# Mutating a minibinder against BLOC-1-related complex subunit 7

The target is BLOC-1-related complex subunit 7 from Dermanyssoidea.

Target sequence: MATAVMSTPTAAKVLFEDSKFHLTERVQSNVNGLGLLARQVLKGARSQQTLGQAAKNFAAQDSTIYNSEINLSKMQTLVASMQIQTTALQKHVHMIPALKKQMEQMNL

Starting binder: SELERIISEIRKYLRGARKLIKKLKKVLKKARKDGGPSAEEEKELLKLIIKLVKTFRKIAELRAEFDALV

Predicted structure:
């Protein structure tokens, strides 16, 4: 579990990369599950016994598809948040040299 | 961002798949009422299933794009 406190740019970058990895896994899992379902249904649709069954199998997955779309909506929000966080980290890194230069000019 | 675009496109295709499933359910309901699918209903079921397969193929392509970025 990531800490609630982002006290250093390096720590924030590590947590961002970890969140990006978990987002990638969740997207891959949802797409893989739906892809496997599609191949299973296509295999069944080629069977003389099962066109109606293939249709029923797709129909039964409506709630799964809805939940996947909702989960991707949440992931899209997370991706947007991570990009804002990354931009803030890059901005802070660029400010450190400027701050150091100012302190040198002020003889601190 | 590119990741947001890919996720948005996957969501679009998932919503399209739900619309196709809604049509599929209507055809199945009518076929069940009729004691089994007519030849025209079987043709429509196959057409919808092919569109669903194509939809999930596009989703798989978008997932590959997502994987390449991360």

All structures and binding outcomes here are computational predictions, and none has been measured.

## 1. Position 37

Mutating binder proline 37 to phenylalanine is predicted to be beneficial. This loop proline has no stable partner, whereas phenylalanine rests against target Gln48 and Gly52, probably using the room that glycine leaves. The variant becomes the template, the design on which further mutations are made.

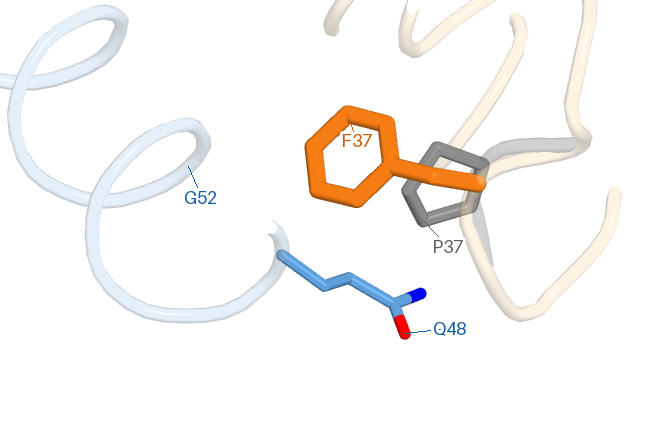
Proline 37 (gray) to phenylalanine (orange), with target Gln48 and Gly52 (blue) and the old binder superposed on the new pose. Here and below, any dashes link polar atoms that lie close in one sampled model; the discussion ignores those that don't recur across predictions.

## 2. Positions 14, 42 and 59

Together, leucine 14 to lysine, glutamate 42 to aspartate and isoleucine 59 to leucine are predicted to be strongly deleterious. No reliable complex emerges. In the template, Leu14 lies against target Ile65, Ser68 and Glu69, Glu42 hydrogen-bonds to target Gln48, and Ile59 grazes target Val27. Burying a charge at 14 is a plausible cause, though not an isolated one.

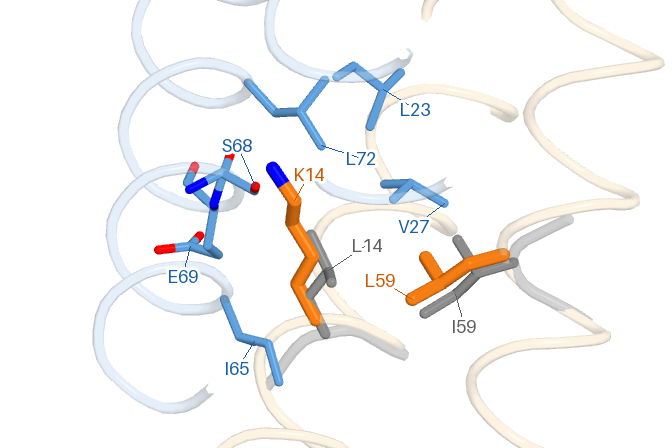
Leucine 14 to lysine and isoleucine 59 to leucine, overlaid on the template's pose near target Val27, Ile65 and Glu69.

## 3. Positions 46, 49 and 63

With leucine 46 to tyrosine, isoleucine 49 to valine and arginine 63 to lysine, all in its second helix, the binder is predicted to bind more tightly. Position 46 moves from target Val41 to Arg46 and Leu51, while position 49 trades target Ala54, Ala55 and Phe58 for Leu37 and Val41. Lys63 preserves a hydrogen bond to target Thr24 and adds contact with Leu23. The helix may sit more snugly, and all three mutations enter the template.

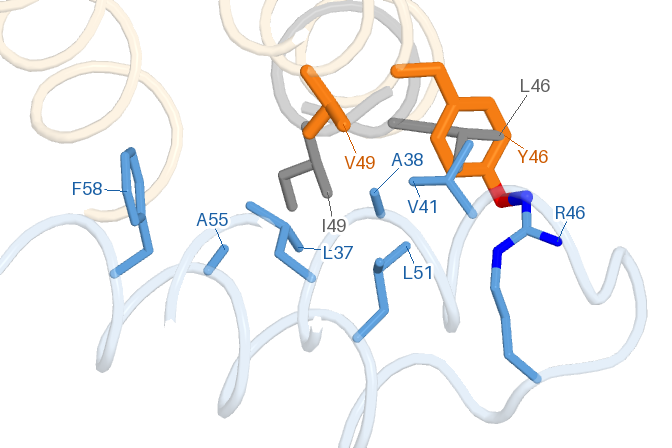
Isoleucine 49 to valine and leucine 46 to tyrosine, with target Leu37, Val41, Arg46 and Leu51.

## 4. Positions 14, 18 and 24

Combining leucine 14 to isoleucine, arginine 18 to asparagine and leucine 24 to alanine is expected to give a much weaker binder. The variant cannot be placed with confidence. Asparagine cannot reproduce Arg18's salt bridge to target Asp62, but altered branching at 14 or trimming the marginal Leu24 could also matter.

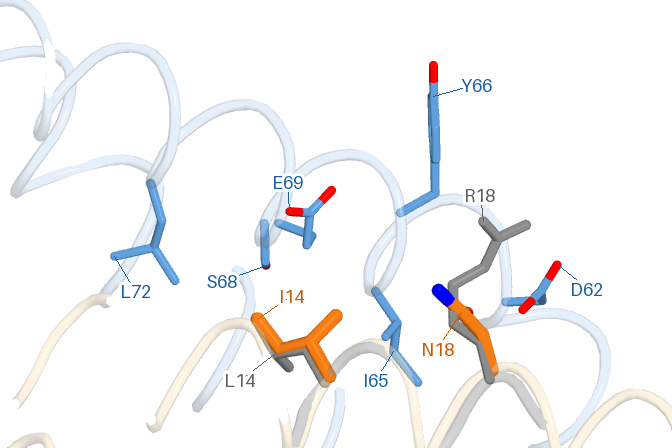
Leucine 14 to isoleucine and arginine 18 to asparagine, overlaid on the template's pose near target Asp62, Ile65 and Tyr66.

## 5. Position 52

Leucine 52 to lysine is predicted to be strongly deleterious. Both side chains touch target Leu34 and Phe58, and lysine adds a hydrogen bond to target Gln61. That bond probably cannot repay the cost of putting a charge among nonpolar neighbours.

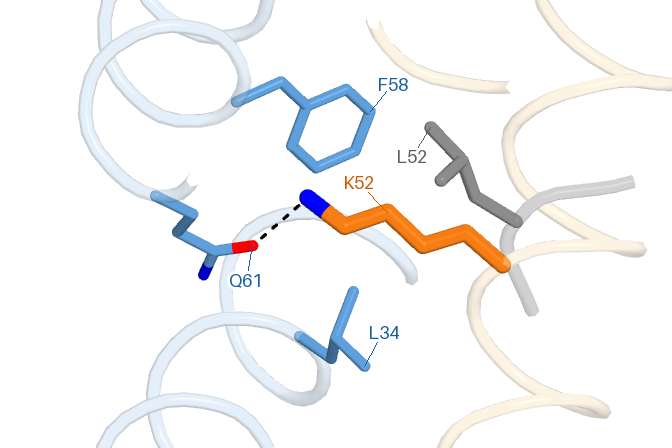
Leucine 52 to lysine, with target Leu34, Phe58 and Gln61.

## 6. Positions 52 and 67

Pairing leucine 52 to lysine with aspartate 67 to asparagine also gives much weaker predicted binding. Lys52 now hydrogen-bonds to the backbone of target Leu34, and position 67 stays peripheral. As in step 5, binder Lys25 loses its salt bridge to target Asp62, and the misplaced charge at 52 is the likely problem.

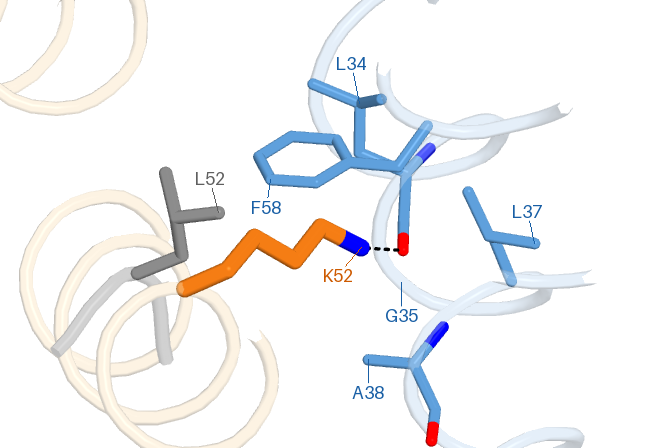
Leucine 52 to lysine, with target Leu34, Ala38 and Phe58.

## 7. Positions 37 and 70

A binder carrying phenylalanine 37 to serine and valine 70 to lysine is predicted to bind more weakly. Serine hydrogen-bonds to target Gln48 but gives up the ring's packing there and at Gly52. Lys70 only brushes target Lys20, whereas valine meets both Phe16 and Lys20. Either loss of nonpolar contact could contribute.

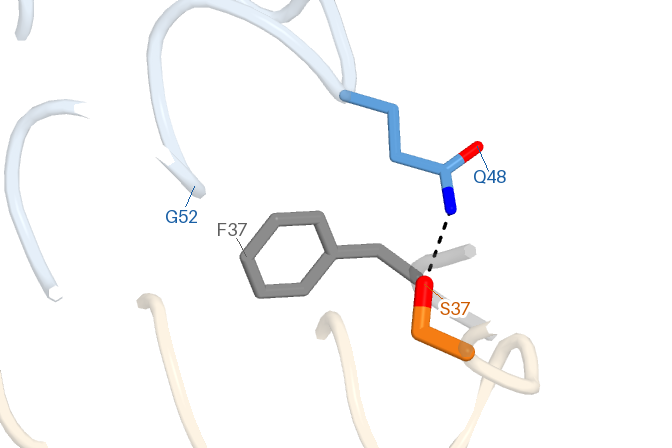
Phenylalanine 37 to serine, with target Gln48 and Gly52.

## 8. Position 15

Arginine 15 to alanine is expected to make a far weaker binder. It removes a salt bridge from the first helix to target Glu69, and no dependable binding mode remains. Since the mutation is alone, this charge pair appears to be an anchor.

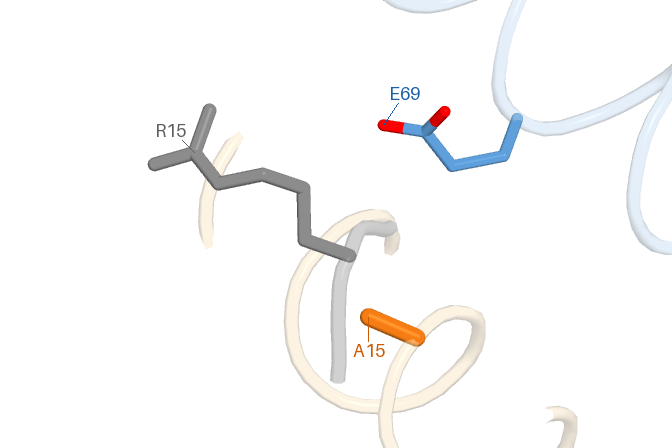
Arginine 15 to alanine, with target Glu69.

## 9. Positions 1 and 11

Serine 1 to glutamine with arginine 11 to tryptophan is predicted to be highly deleterious, leaving the binder's placement uncertain. In the template, Ser1 hardly reaches the target, while Arg11 pairs with target Glu69, hydrogen-bonds to Gln76 and lies along Leu72 and Ser73. Replacing that network with a bulky, uncharged ring is the likelier cause.

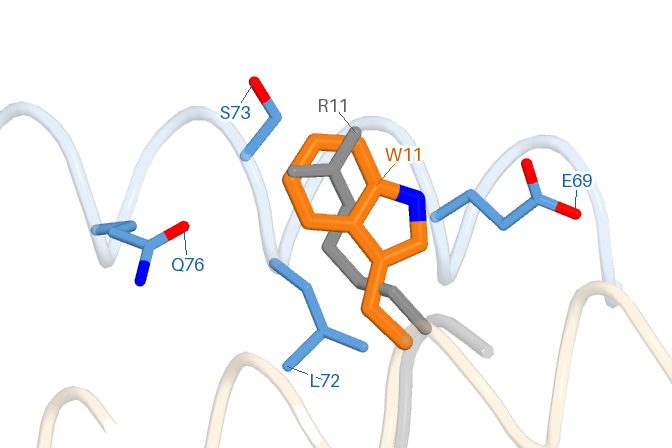
Arginine 11 to tryptophan, with target Glu69, Leu72, Ser73 and Gln76.

## 10. Positions 10, 57 and 70

This step combines isoleucine 10 to asparagine, arginine 57 to aspartate and valine 70 to leucine, and predicted binding is much weaker. Asp57 gains a salt bridge to target Arg39. However, Asn10 presents a polar group to target Leu72, and Leu70 loses target Phe16, either of which may outweigh the gain.

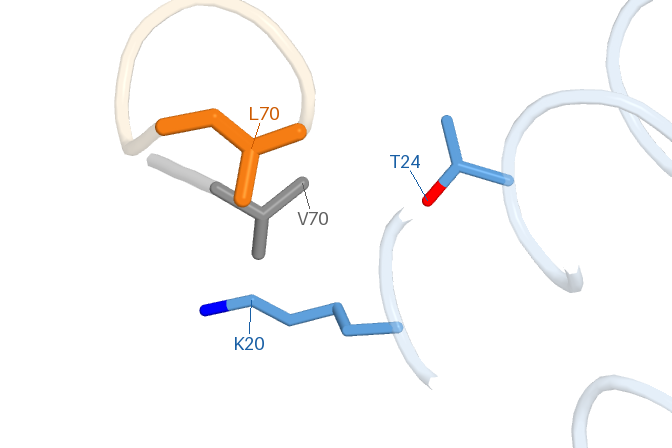
Valine 70 to leucine, with target Lys20 and Thr24 and the old binder superposed on the new pose.

## 11. Positions 15, 18 and 67

Arginine 15 to asparagine, arginine 18 to glycine and aspartate 67 to isoleucine are jointly predicted to be strongly deleterious. Salt bridges to target Glu69 and Asp62 disappear, and the binder docks differently, with all three new residues making only glancing contact. The arginines may hold the first helix in register, and glycine may also destabilize it.

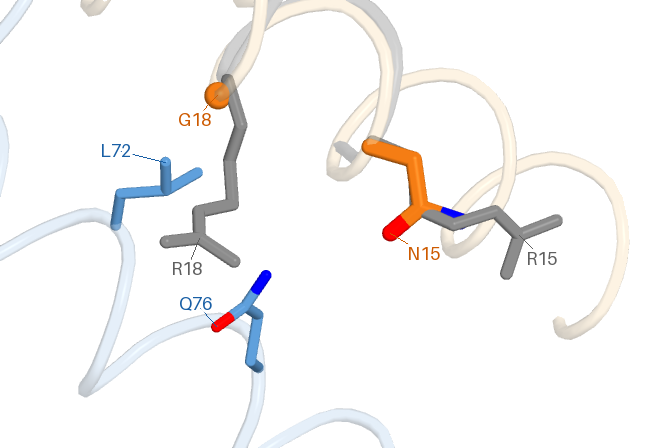
Arginine 18 to glycine and arginine 15 to asparagine, with target Leu72 and Gln76 and the old binder superposed on the new pose.

## 12. Position 57

Alone, arginine 57 to aspartate is predicted to be deleterious, though less so than the combination in step 10. Arginine has no lasting partner, and aspartate again pairs with target Arg39. In both steps, binder Lys63 loses its contact with target Leu23 and its hydrogen bond to Thr24, suggesting that the new bridge comes at the expense of fit further along.

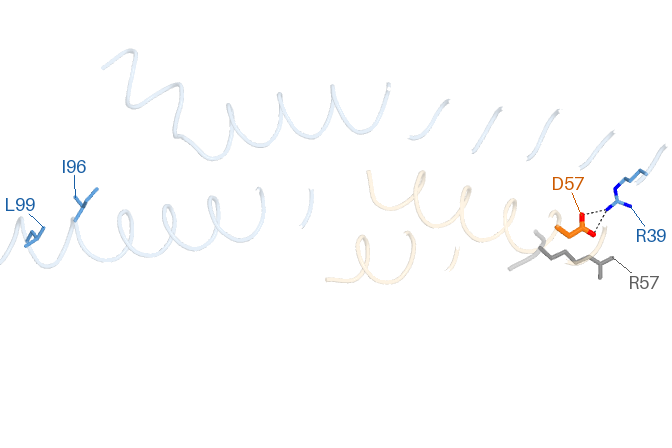
Arginine 57 to aspartate, with target Arg39, Ile96 and Leu99.

## 13. Position 18

Changing arginine 18 to histidine is expected to yield a weaker binder. The salt bridge to target Asp62 becomes a hydrogen bond, and packing against target Ile65 and Tyr66 is lost. Both the charge and the reach of arginine seem useful.

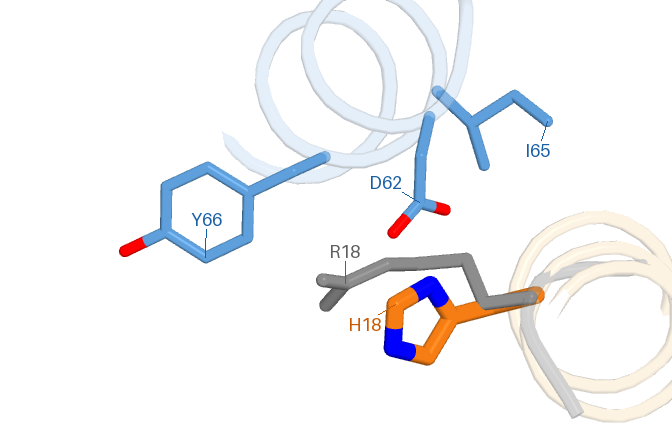
Arginine 18 to histidine, with target Asp62, Ile65 and Tyr66.

## 14. Positions 63 and 70

With lysine 63 to valine and valine 70 to serine, the binder is predicted to bind much more tightly. Val63 gives up target Thr24 but retains Leu23, a suitable partner for a compact nonpolar group. Ser70 stays against target Phe16 and hydrogen-bonds to Lys20. Elsewhere, binder Glu42, Leu45 and Tyr46 gain contacts with target Gln48, Val41 and Leu42, respectively. The two mutations share the credit, and both join the template.

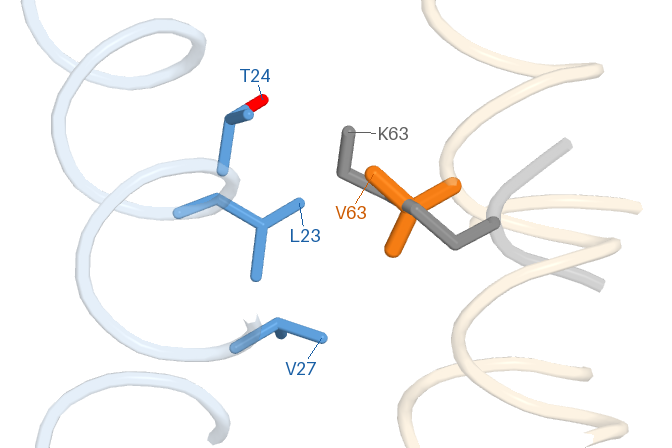
Lysine 63 to valine, with target Leu23, Thr24 and Val27.

## 15. Positions 3 and 37

Leucine 3 to isoleucine plus phenylalanine 37 to valine is predicted to be highly deleterious. Position 3 still meets target Val79. Val37 touches target Gln48 but loses the backbone hydrogen bond to it, along with contacts to Leu51 and Gly52. Like step 7, this points to the ring's value without isolating it.

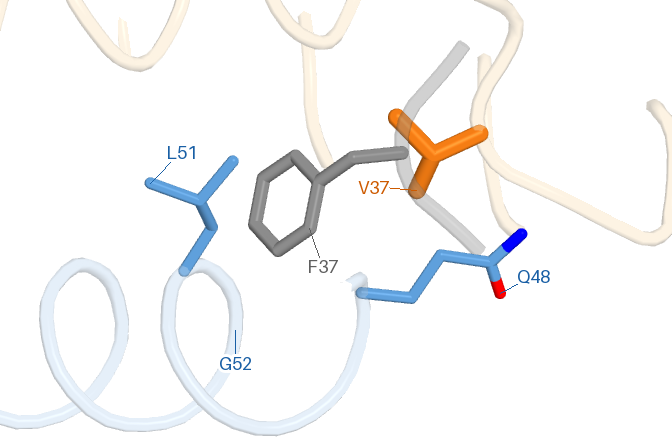
Phenylalanine 37 to valine, with target Gln48, Leu51 and Gly52.

## 16. Position 52

Leucine 52 to valine is predicted to weaken binding. Valine keeps target Leu34 and Phe58, so local contacts do not explain the result. Distant binder Leu3 and Glu4 both lose target Val79, perhaps reflecting a small overall shift.

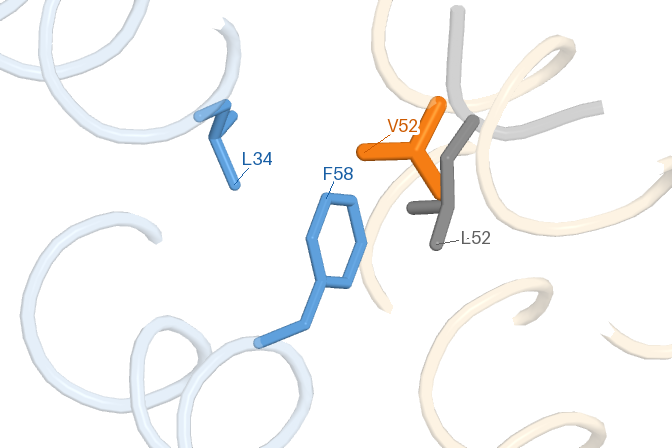
Leucine 52 to valine, with target Leu34 and Phe58.

## 17. Position 45

Mutating leucine 45 to asparagine is expected to produce a much weaker binder. Nonpolar contact with target Val41 and Leu51 gives way to a hydrogen bond with the Leu51 backbone, and binder Phe37 and Glu42 lose their hydrogen bonds to target Gln48. Leucine apparently supports this whole region.

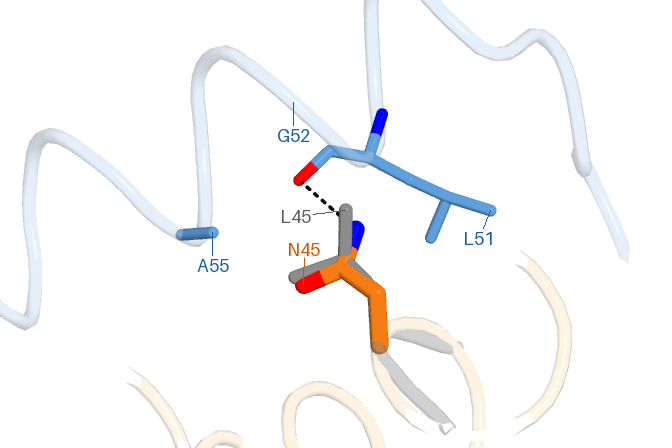
Leucine 45 to asparagine, with target Leu51, Gly52 and Ala55 and the old binder superposed on the new pose.

## 18. Positions 7, 56 and 67

Isoleucine 7 to leucine, phenylalanine 56 to alanine and aspartate 67 to asparagine are together predicted to be deleterious. Position 7 exchanges target Leu72 for Met75. Ala56 keeps target Leu34 but loses Asn30, Val31 and Ile65, probably leaving a cavity. Asn67 replaces a salt bridge to target Lys20 with a hydrogen bond to Thr24, which may add to the cost.

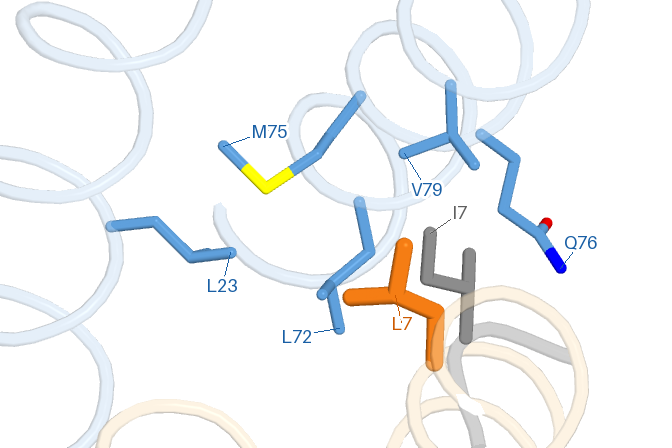
Isoleucine 7 to leucine, with target Leu72, Met75 and Gln76.

## What the target favors

The best design is the template from step 14, predicted to bind much more tightly than the starting binder. It carries Phe37, Tyr46, Val49, Val63 and Ser70.

Final binder: SELERIISEIRKYLRGARKLIKKLKKVLKKARKDGGFSAEEEKELYKLVIKLVKTFRKIAELVAEFDALS

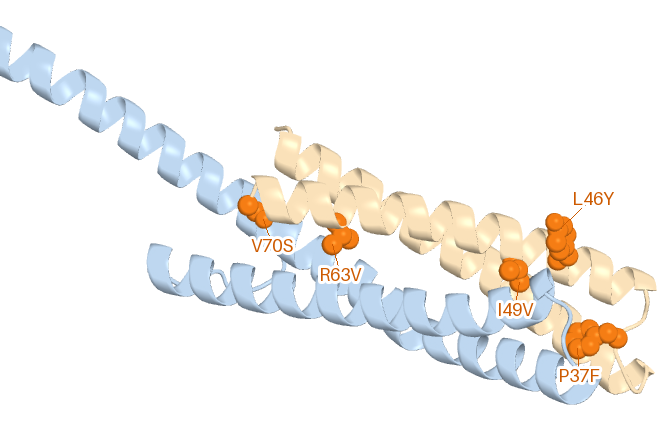
The final complex, with the target pale blue, the binder pale orange and the mutated side chains as orange spheres.

On the binder's first helix, the predictions favor arginines at 11, 15 and 18 facing target Glu69 and Asp62, beside nonpolar residues at 7, 10 and 14. On the second, they favor leucines at 45 and 52 and probably phenylalanine at 56, covering the hydrophobic surface around target Leu34, Val41, Leu51 and Phe58. The binder's loop benefits from phenylalanine at 37. Its Tyr46 and Val49, and likewise Val63 and Ser70, are supported only as parts of combinations.

The predictions argue against removing the anchoring arginines, shrinking the interface's aromatic rings or placing polar groups at 45 and 52. A new hydrogen bond or salt bridge is unlikely to help if it disturbs the surrounding fit.